Shaping a nanobody against 5-carboxymethyl-2-hydroxymuconate isomerase

A surface rich in alanine, glycine and proline gives a binder few large side chains to grip, and any charges or backbone groups it covers need new partners in place of water. That is the problem at this site on 5-carboxymethyl-2-hydroxymuconate isomerase from Alcaligenaceae, where helices and loops mix small nonpolar residues with aspartates and an arginine.

Target sequence: MPVIKAFVSSPLLADAPLAALGAATERACVDLLGAQAAQVQMVVVAAHAVPRGCPVYLEVQFRRNERRGAEVVARFMDVMEGALDACFGAVPRIRCFSEDQDFLHARN

Starting nanobody: QLQLVESGGGLVQAGGSLRLSCTASGSIAGAGWFRQGPGKEREFVAYISIDGTYTYYADSVKGRFTISRDNAKNTLYLQMNSLKSEDTAVYYCAARSPSALYGRVWGKGTRVTVSS

All the structures and changes in binding described here come from prediction, not measurement. Numbering runs sequentially along each chain and follows no antibody scheme. Each step is made on, and compared with, the best design so far, which I call the template.

Step 1, G103→R, is expected to reduce affinity sharply. The binder's glycine makes a backbone-to-backbone hydrogen bond with target G89, and with arginine there the nanobody has no reliable placement. Backbone pairing needs a close approach, so a long side chain may simply not fit.

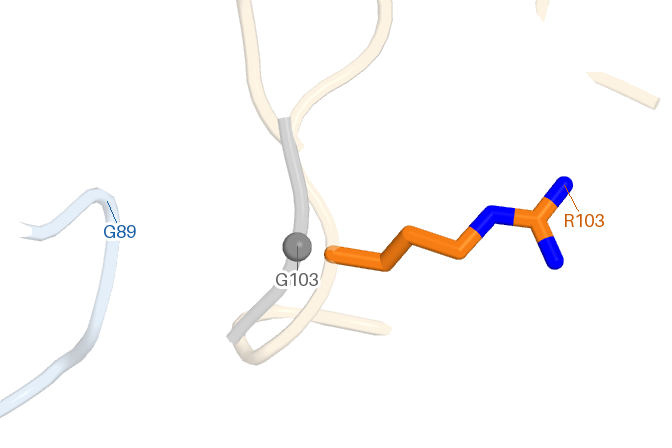
G103→R laid onto the template's pose near target G89, with the old residue gray, the new one orange and the target blue. In every panel, a dashed line is a polar contact in that particular model; only those that persist from model to model count as bonds in the text.

Step 2 tries L101→N, and predicted affinity falls steeply. The leucine rests against target G53 while its backbone hydrogen-bonds to that of target V91. The variant cannot be positioned with confidence. Asparagine could in principle make the same backbone bond, so the contacts leave the size of the loss unexplained.

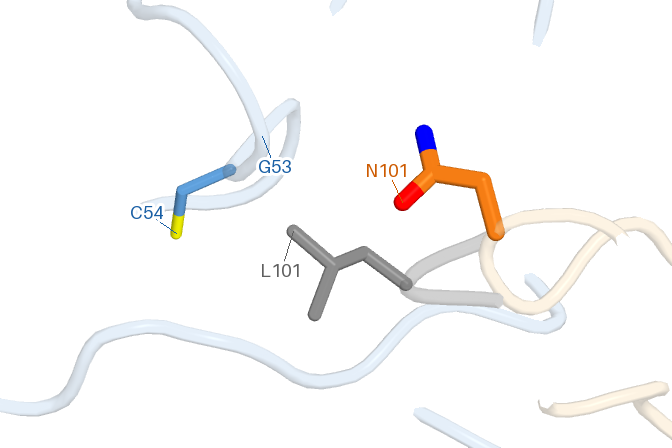
L101→N overlaid on the template's pose beside target G53 and C54.

Step 3 combines R96→N and Y102→H, which together are expected to reduce affinity greatly. In the template, R96 forms a salt bridge with target D85, and Y102 lies against target P55 and A90. No dependable complex emerges for the variant. Asparagine gives up charge and reach, while histidine offers a smaller, more polar ring, so either could be responsible.

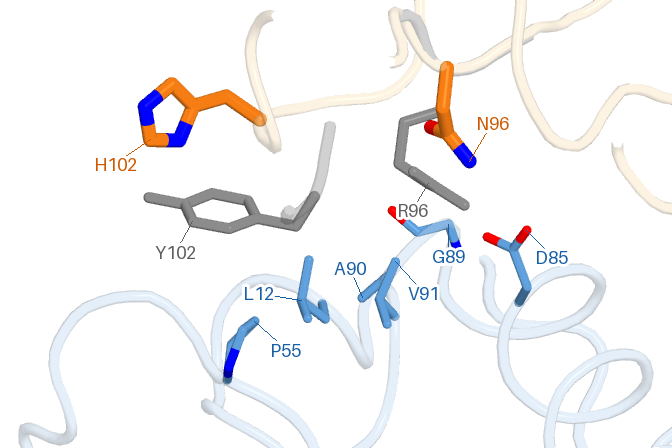
R96→N and Y102→H on the template's pose, with target P55, D85 and A90.

In step 4, Y47→R with L101→G brings a large predicted loss of affinity. Binder Y47 covers G82, D85 and A86 on a target helix and hydrogen-bonds to D85. The pair removes that ring along with the leucine that touches target G53, and the binding arrangement becomes uncertain. This step cannot separate the two effects.

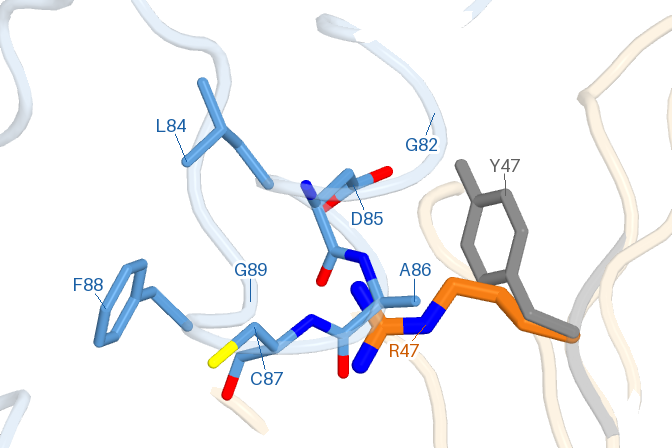
Y47→R superimposed on the template's pose near target G82, D85 and A86.

Step 5 makes G30→Y and Y102→D, and is expected to reduce affinity. Where the glycine only grazes target D85, the new tyrosine meets target E81 and G82 and hydrogen-bonds to E81. The aspartate, however, loses the old ring's hold on target P55 and A90, plausibly because a carboxylate suits that nonpolar patch poorly. The nanobody shifts, bringing its D51 and T53 to target R75 but pulling its Y47 off target D85. The new contacts apparently do not repay those lost.

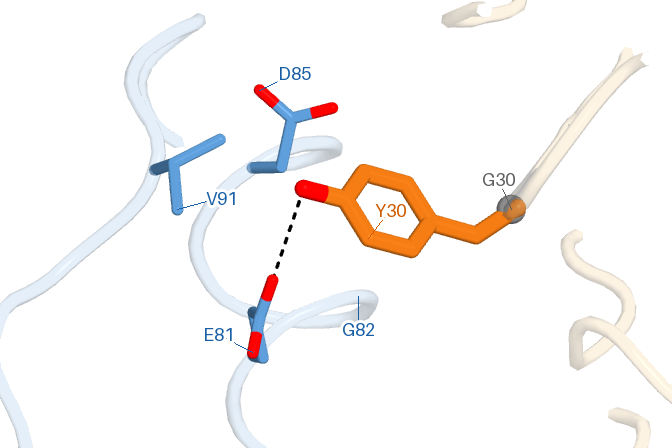
G30→Y near target E81, G82 and D85, with the old binder laid onto the new pose.

Step 6, L101→S, is expected to leave affinity about unchanged. Serine gives up the contact with target G53 but keeps the backbone bond to target V91. That suggests the main chain matters more here than leucine's bulk, and it means polarity alone cannot explain the asparagine result. The starting design remains the template.

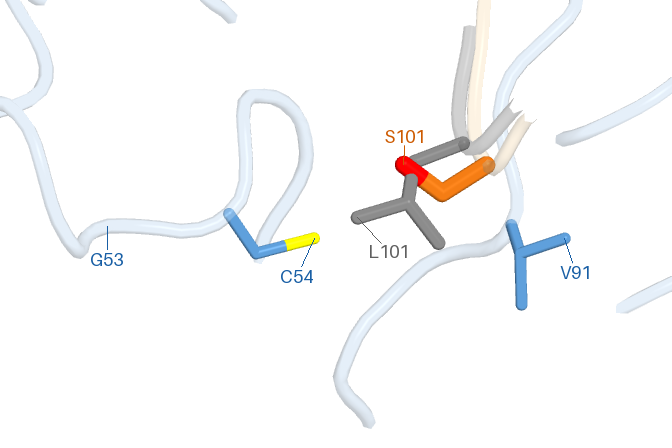
L101→S beside target G53, C54 and V91.

Step 7 pairs Y54→N with R104→L, and much weaker binding is predicted. In the template, Y54 leans on target V79, while R104 touches target G89 and hydrogen-bonds to the backbone of target D85 and A86. The variant finds no convincing position, having lost both an aromatic surface and a hydrogen-bonding side chain.

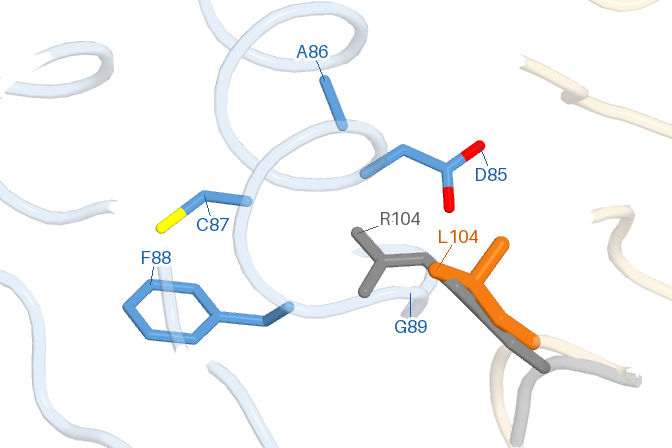
R104→L placed on the template's pose beside target residues D85 to G89.

Step 8 is Y47→R alone, which is expected to reduce affinity severely. With the tyrosine gone from target G82, D85 and A86, the model again has no trustworthy placement. Arginine might seem a natural partner for an aspartate, but this stretch of helix probably prefers a flat ring that covers its small residues while offering a hydroxyl. This substitution would suffice to explain step 4.

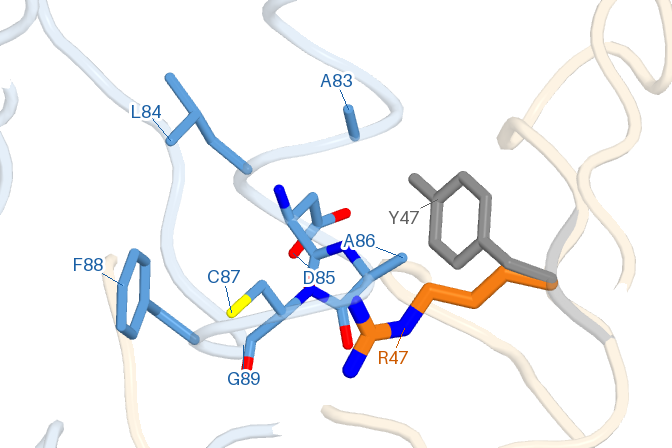
Y47→R on the template's pose, with target residues A83 to G89.

For step 9, Y47→T plus Y102→F, the prediction is a major drop in affinity. The complex is too uncertain to give new contacts. Phenylalanine retains a ring for target P55 and A90, whereas threonine is unlikely to span target G82, D85 and A86. Binder position 47 is therefore my main suspect, though neither change is isolated.

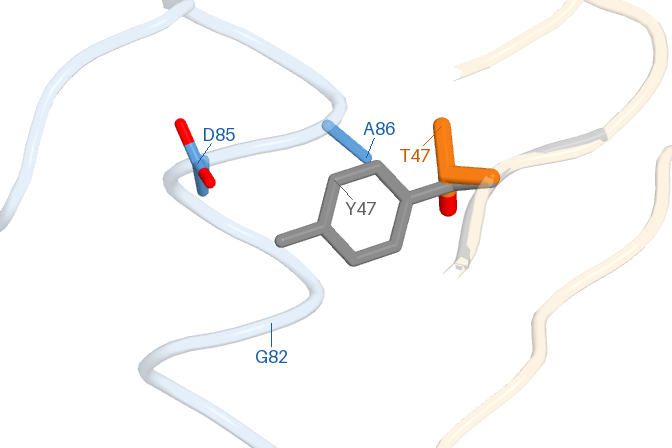
Y47→T overlaid on the template's pose at target G82, D85 and A86.

Step 10 introduces S49→R and L101→R, and is expected to enhance affinity. The serine has no lasting contact, but R49 reaches target D78, forming a salt bridge and a hydrogen bond to its backbone. Binder R101 keeps the backbone bond to target V91 and loses the contact with target G53. The new charge pair is an appealing explanation, although the substitutions arrive together. Both enter the template.

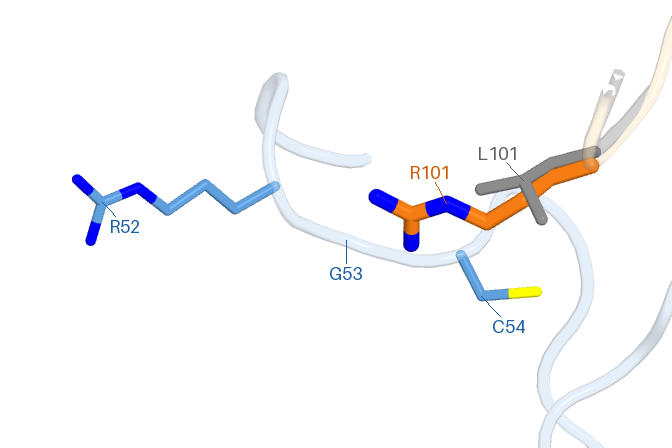
L101→R next to target R52, G53 and C54.

With G30→A and Y102→R in step 11, predicted affinity goes down. Alanine, like glycine, only brushes target D85. The arginine still lies on target P55 and A90 but misses target L12, which the tyrosine reaches in this template. Binder R49 also trades target D78 for E81. Poorer nonpolar coverage and that exchange could each contribute.

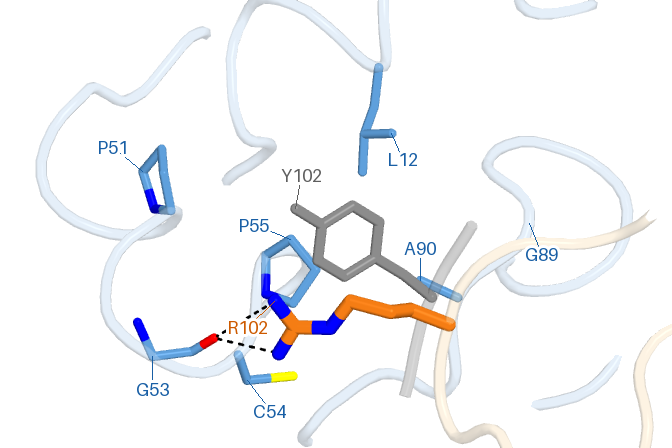
Y102→R among target L12, P55 and A90.

Step 12, R101→Y with R104→W, is expected to reduce affinity by a wide margin. Beforehand, binder R101 pairs its backbone with target V91, and binder R104 hydrogen-bonds to the backbone of target A86 and C87. Afterward there is no credible docked arrangement. A rigid indole would struggle to copy arginine's bonding, but this pair alone cannot assign the loss.

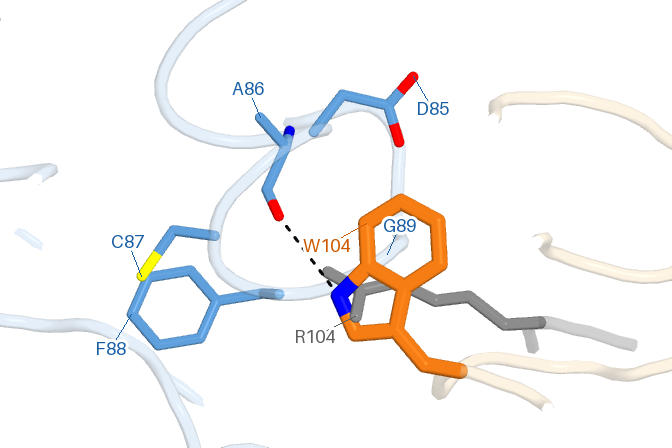
R104→W alongside target A86, C87 and G89.

Step 13 brings Y47→V and Y54→T, for a large expected reduction in affinity. Valine retains only target A86, losing G82 and the hydrogen bond to D85. Threonine makes no stable contact where the tyrosine covers target V79, G82 and A83. These short, branched side chains seem unable to replace broad rings along the helix.

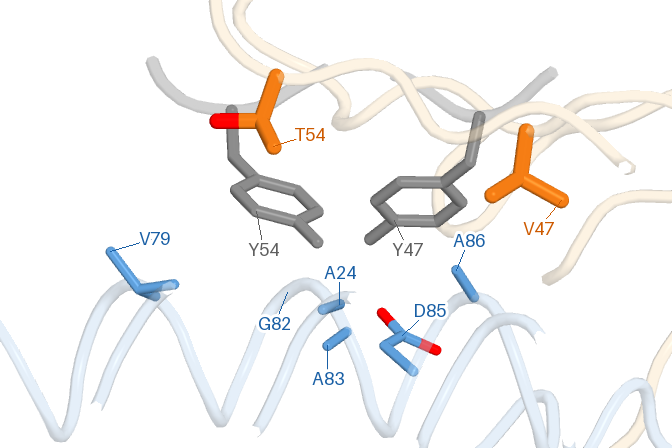
Y47→V and Y54→T facing target V79, G82, A83, D85 and A86.

In step 14, P98→L is expected to enhance affinity. Neither residue holds a contact with the target, so there is no direct explanation. Elsewhere, binder F34 now meets target P17, and binder R101 settles against target V91. Removing proline's backbone constraint may let the loop sit differently. L98 is carried forward.

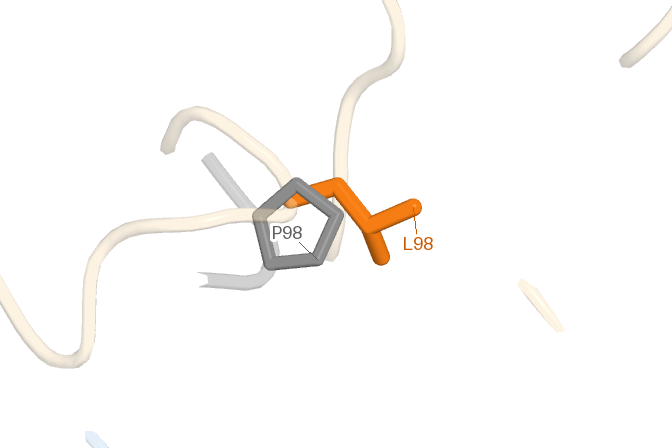
P98→L, with no target residue close enough to be drawn.

Step 15 makes R104→L by itself, and modelled affinity drops heavily. Leucine still touches target F88 and G89, as well as C87, but cannot donate arginine's hydrogen bonds to the A86 and C87 backbone. Binder R49 also lets go of target D78. Carbonyls exposed at the end of a helix tend to favor a positive donor, and nonpolar contact appears a poor replacement. This could account for step 7 as well.

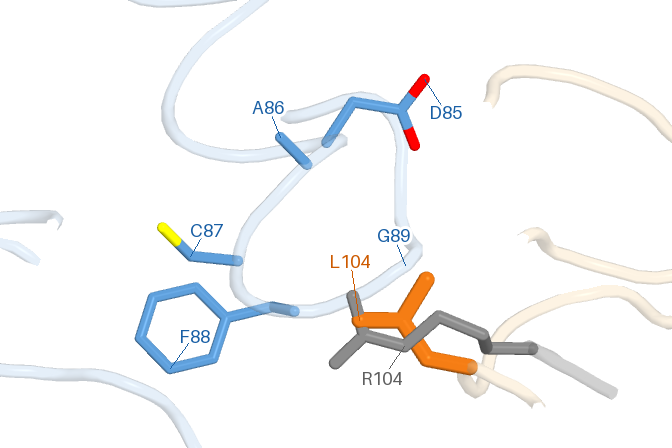
R104→L with target A86, C87, F88 and G89.

Step 16 is Y56→L, and the expected result is enhanced affinity. The tyrosine contacts target A20 and A24 and hydrogen-bonds to the A24 backbone, while leucine keeps only the packing against A24. The salt bridge from binder D59 to target R27 disappears too. A compact aliphatic group may suit this alanine surface, but the contacts themselves do not explain a gain. L56 joins the template.

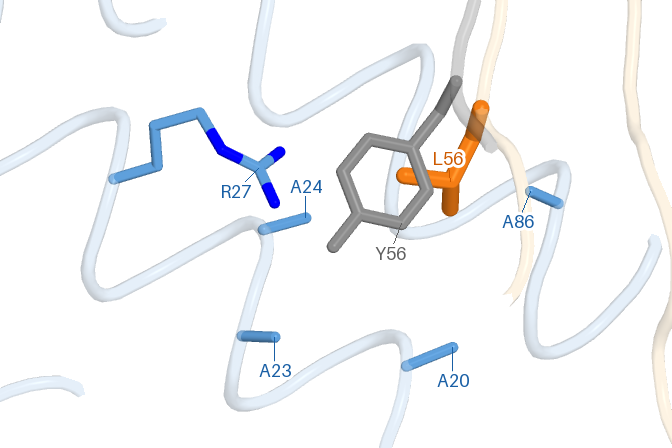
Y56→L near target A20, A24 and R27.

Step 17, S97→A, makes no appreciable difference to predicted affinity. Neither side chain engages the target consistently, so the hydroxyl seems dispensable. The template keeps its serine.

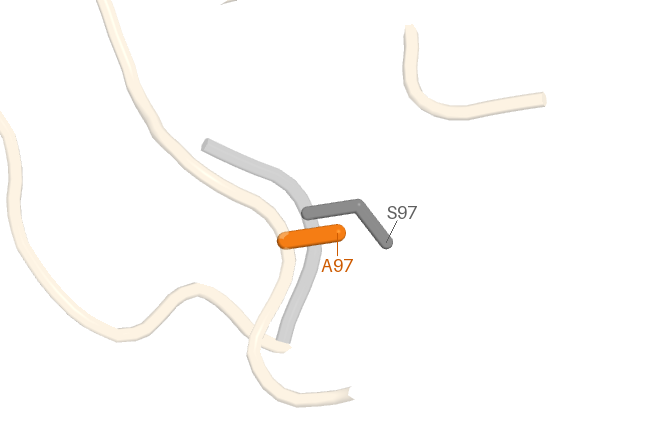
S97→A, shown without target residues because none lies close enough.

Step 18 combines A29→G and T53→S, and affinity is expected to hold roughly steady. Each trims a methyl group from a position with no persistent target contact before or after. Binder F44 picks up target A86 and binder R96 picks up target G89, without evident benefit. Neither substitution is kept.

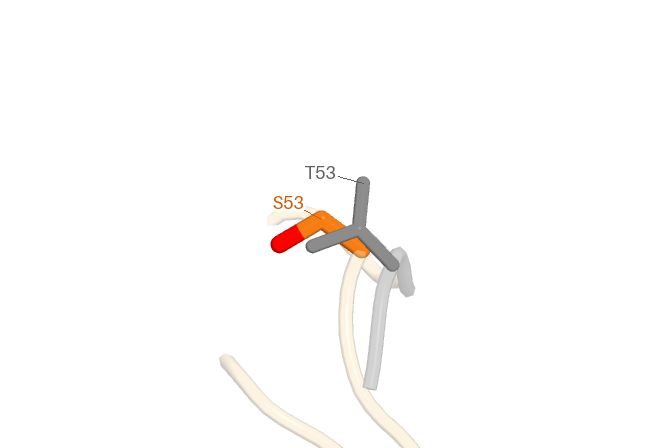
T53→S, with no target residue within drawing range.

Step 19 tries R101→Y alone, with essentially no change expected in affinity. Tyrosine, like arginine, rests on target V91 and preserves the backbone bond to it, so the template stays as it is. Although the background now differs, this points toward R104→W as the likelier cause of the loss in step 12.

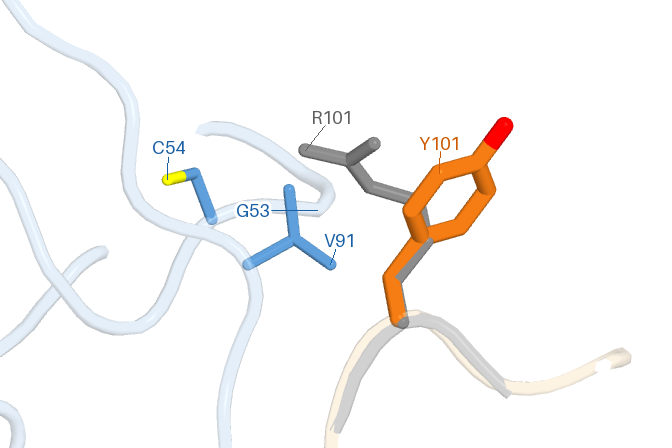
R101→Y beside target G53, C54 and V91.

The best design overall is the template from step 16. It carries S49→R, Y56→L, P98→L and L101→R, has a confidently modelled interface, and is predicted to bind far better than the starting nanobody.

Final sequence: QLQLVESGGGLVQAGGSLRLSCTASGSIAGAGWFRQGPGKEREFVAYIRIDGTYTLYADSVKGRFTISRDNAKNTLYLQMNSLKSEDTAVYYCAARSLSARYGRVWGKGTRVTVSS

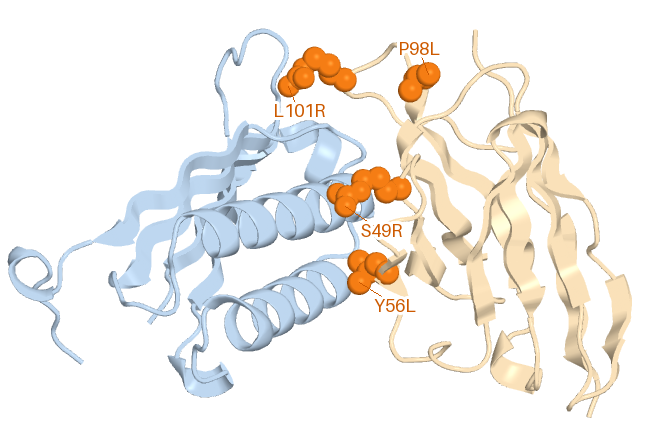
The whole final complex, with the target pale blue, the binder pale orange and the side chains that differ from the start as orange spheres.

For this target, the predictions favor aromatic rings over the small residues and arginines at the acidic groups and helix end. Binder Y47 and Y54 cover the target helix from V79 to A86, with Y47 also hydrogen-bonding to D85. Binder R49 and R96 pair with target D78 and D85 respectively, and binder R104 donates hydrogen bonds to the backbone of target A86 and C87. The case is firmest for Y47 and R104, since the others change only in combination.

Along the target's loops, the predictions favor close backbone pairing, with binder G103 against target G89 and binder position 101 against target V91, plus a ring at binder position 102 over target P55 and A90. Position 101 accepts leucine, serine, arginine or tyrosine, though not asparagine. Leucine is preferred to tyrosine at binder position 56, facing target A24, and to proline at 98, where the effect is presumably indirect.

The binder changes to avoid, on these predictions, are a bulky residue at 103, a nonpolar replacement for R104 and loss of the ring at 47. With less certainty, the same goes for a short side chain at 54 or a charged one at 102.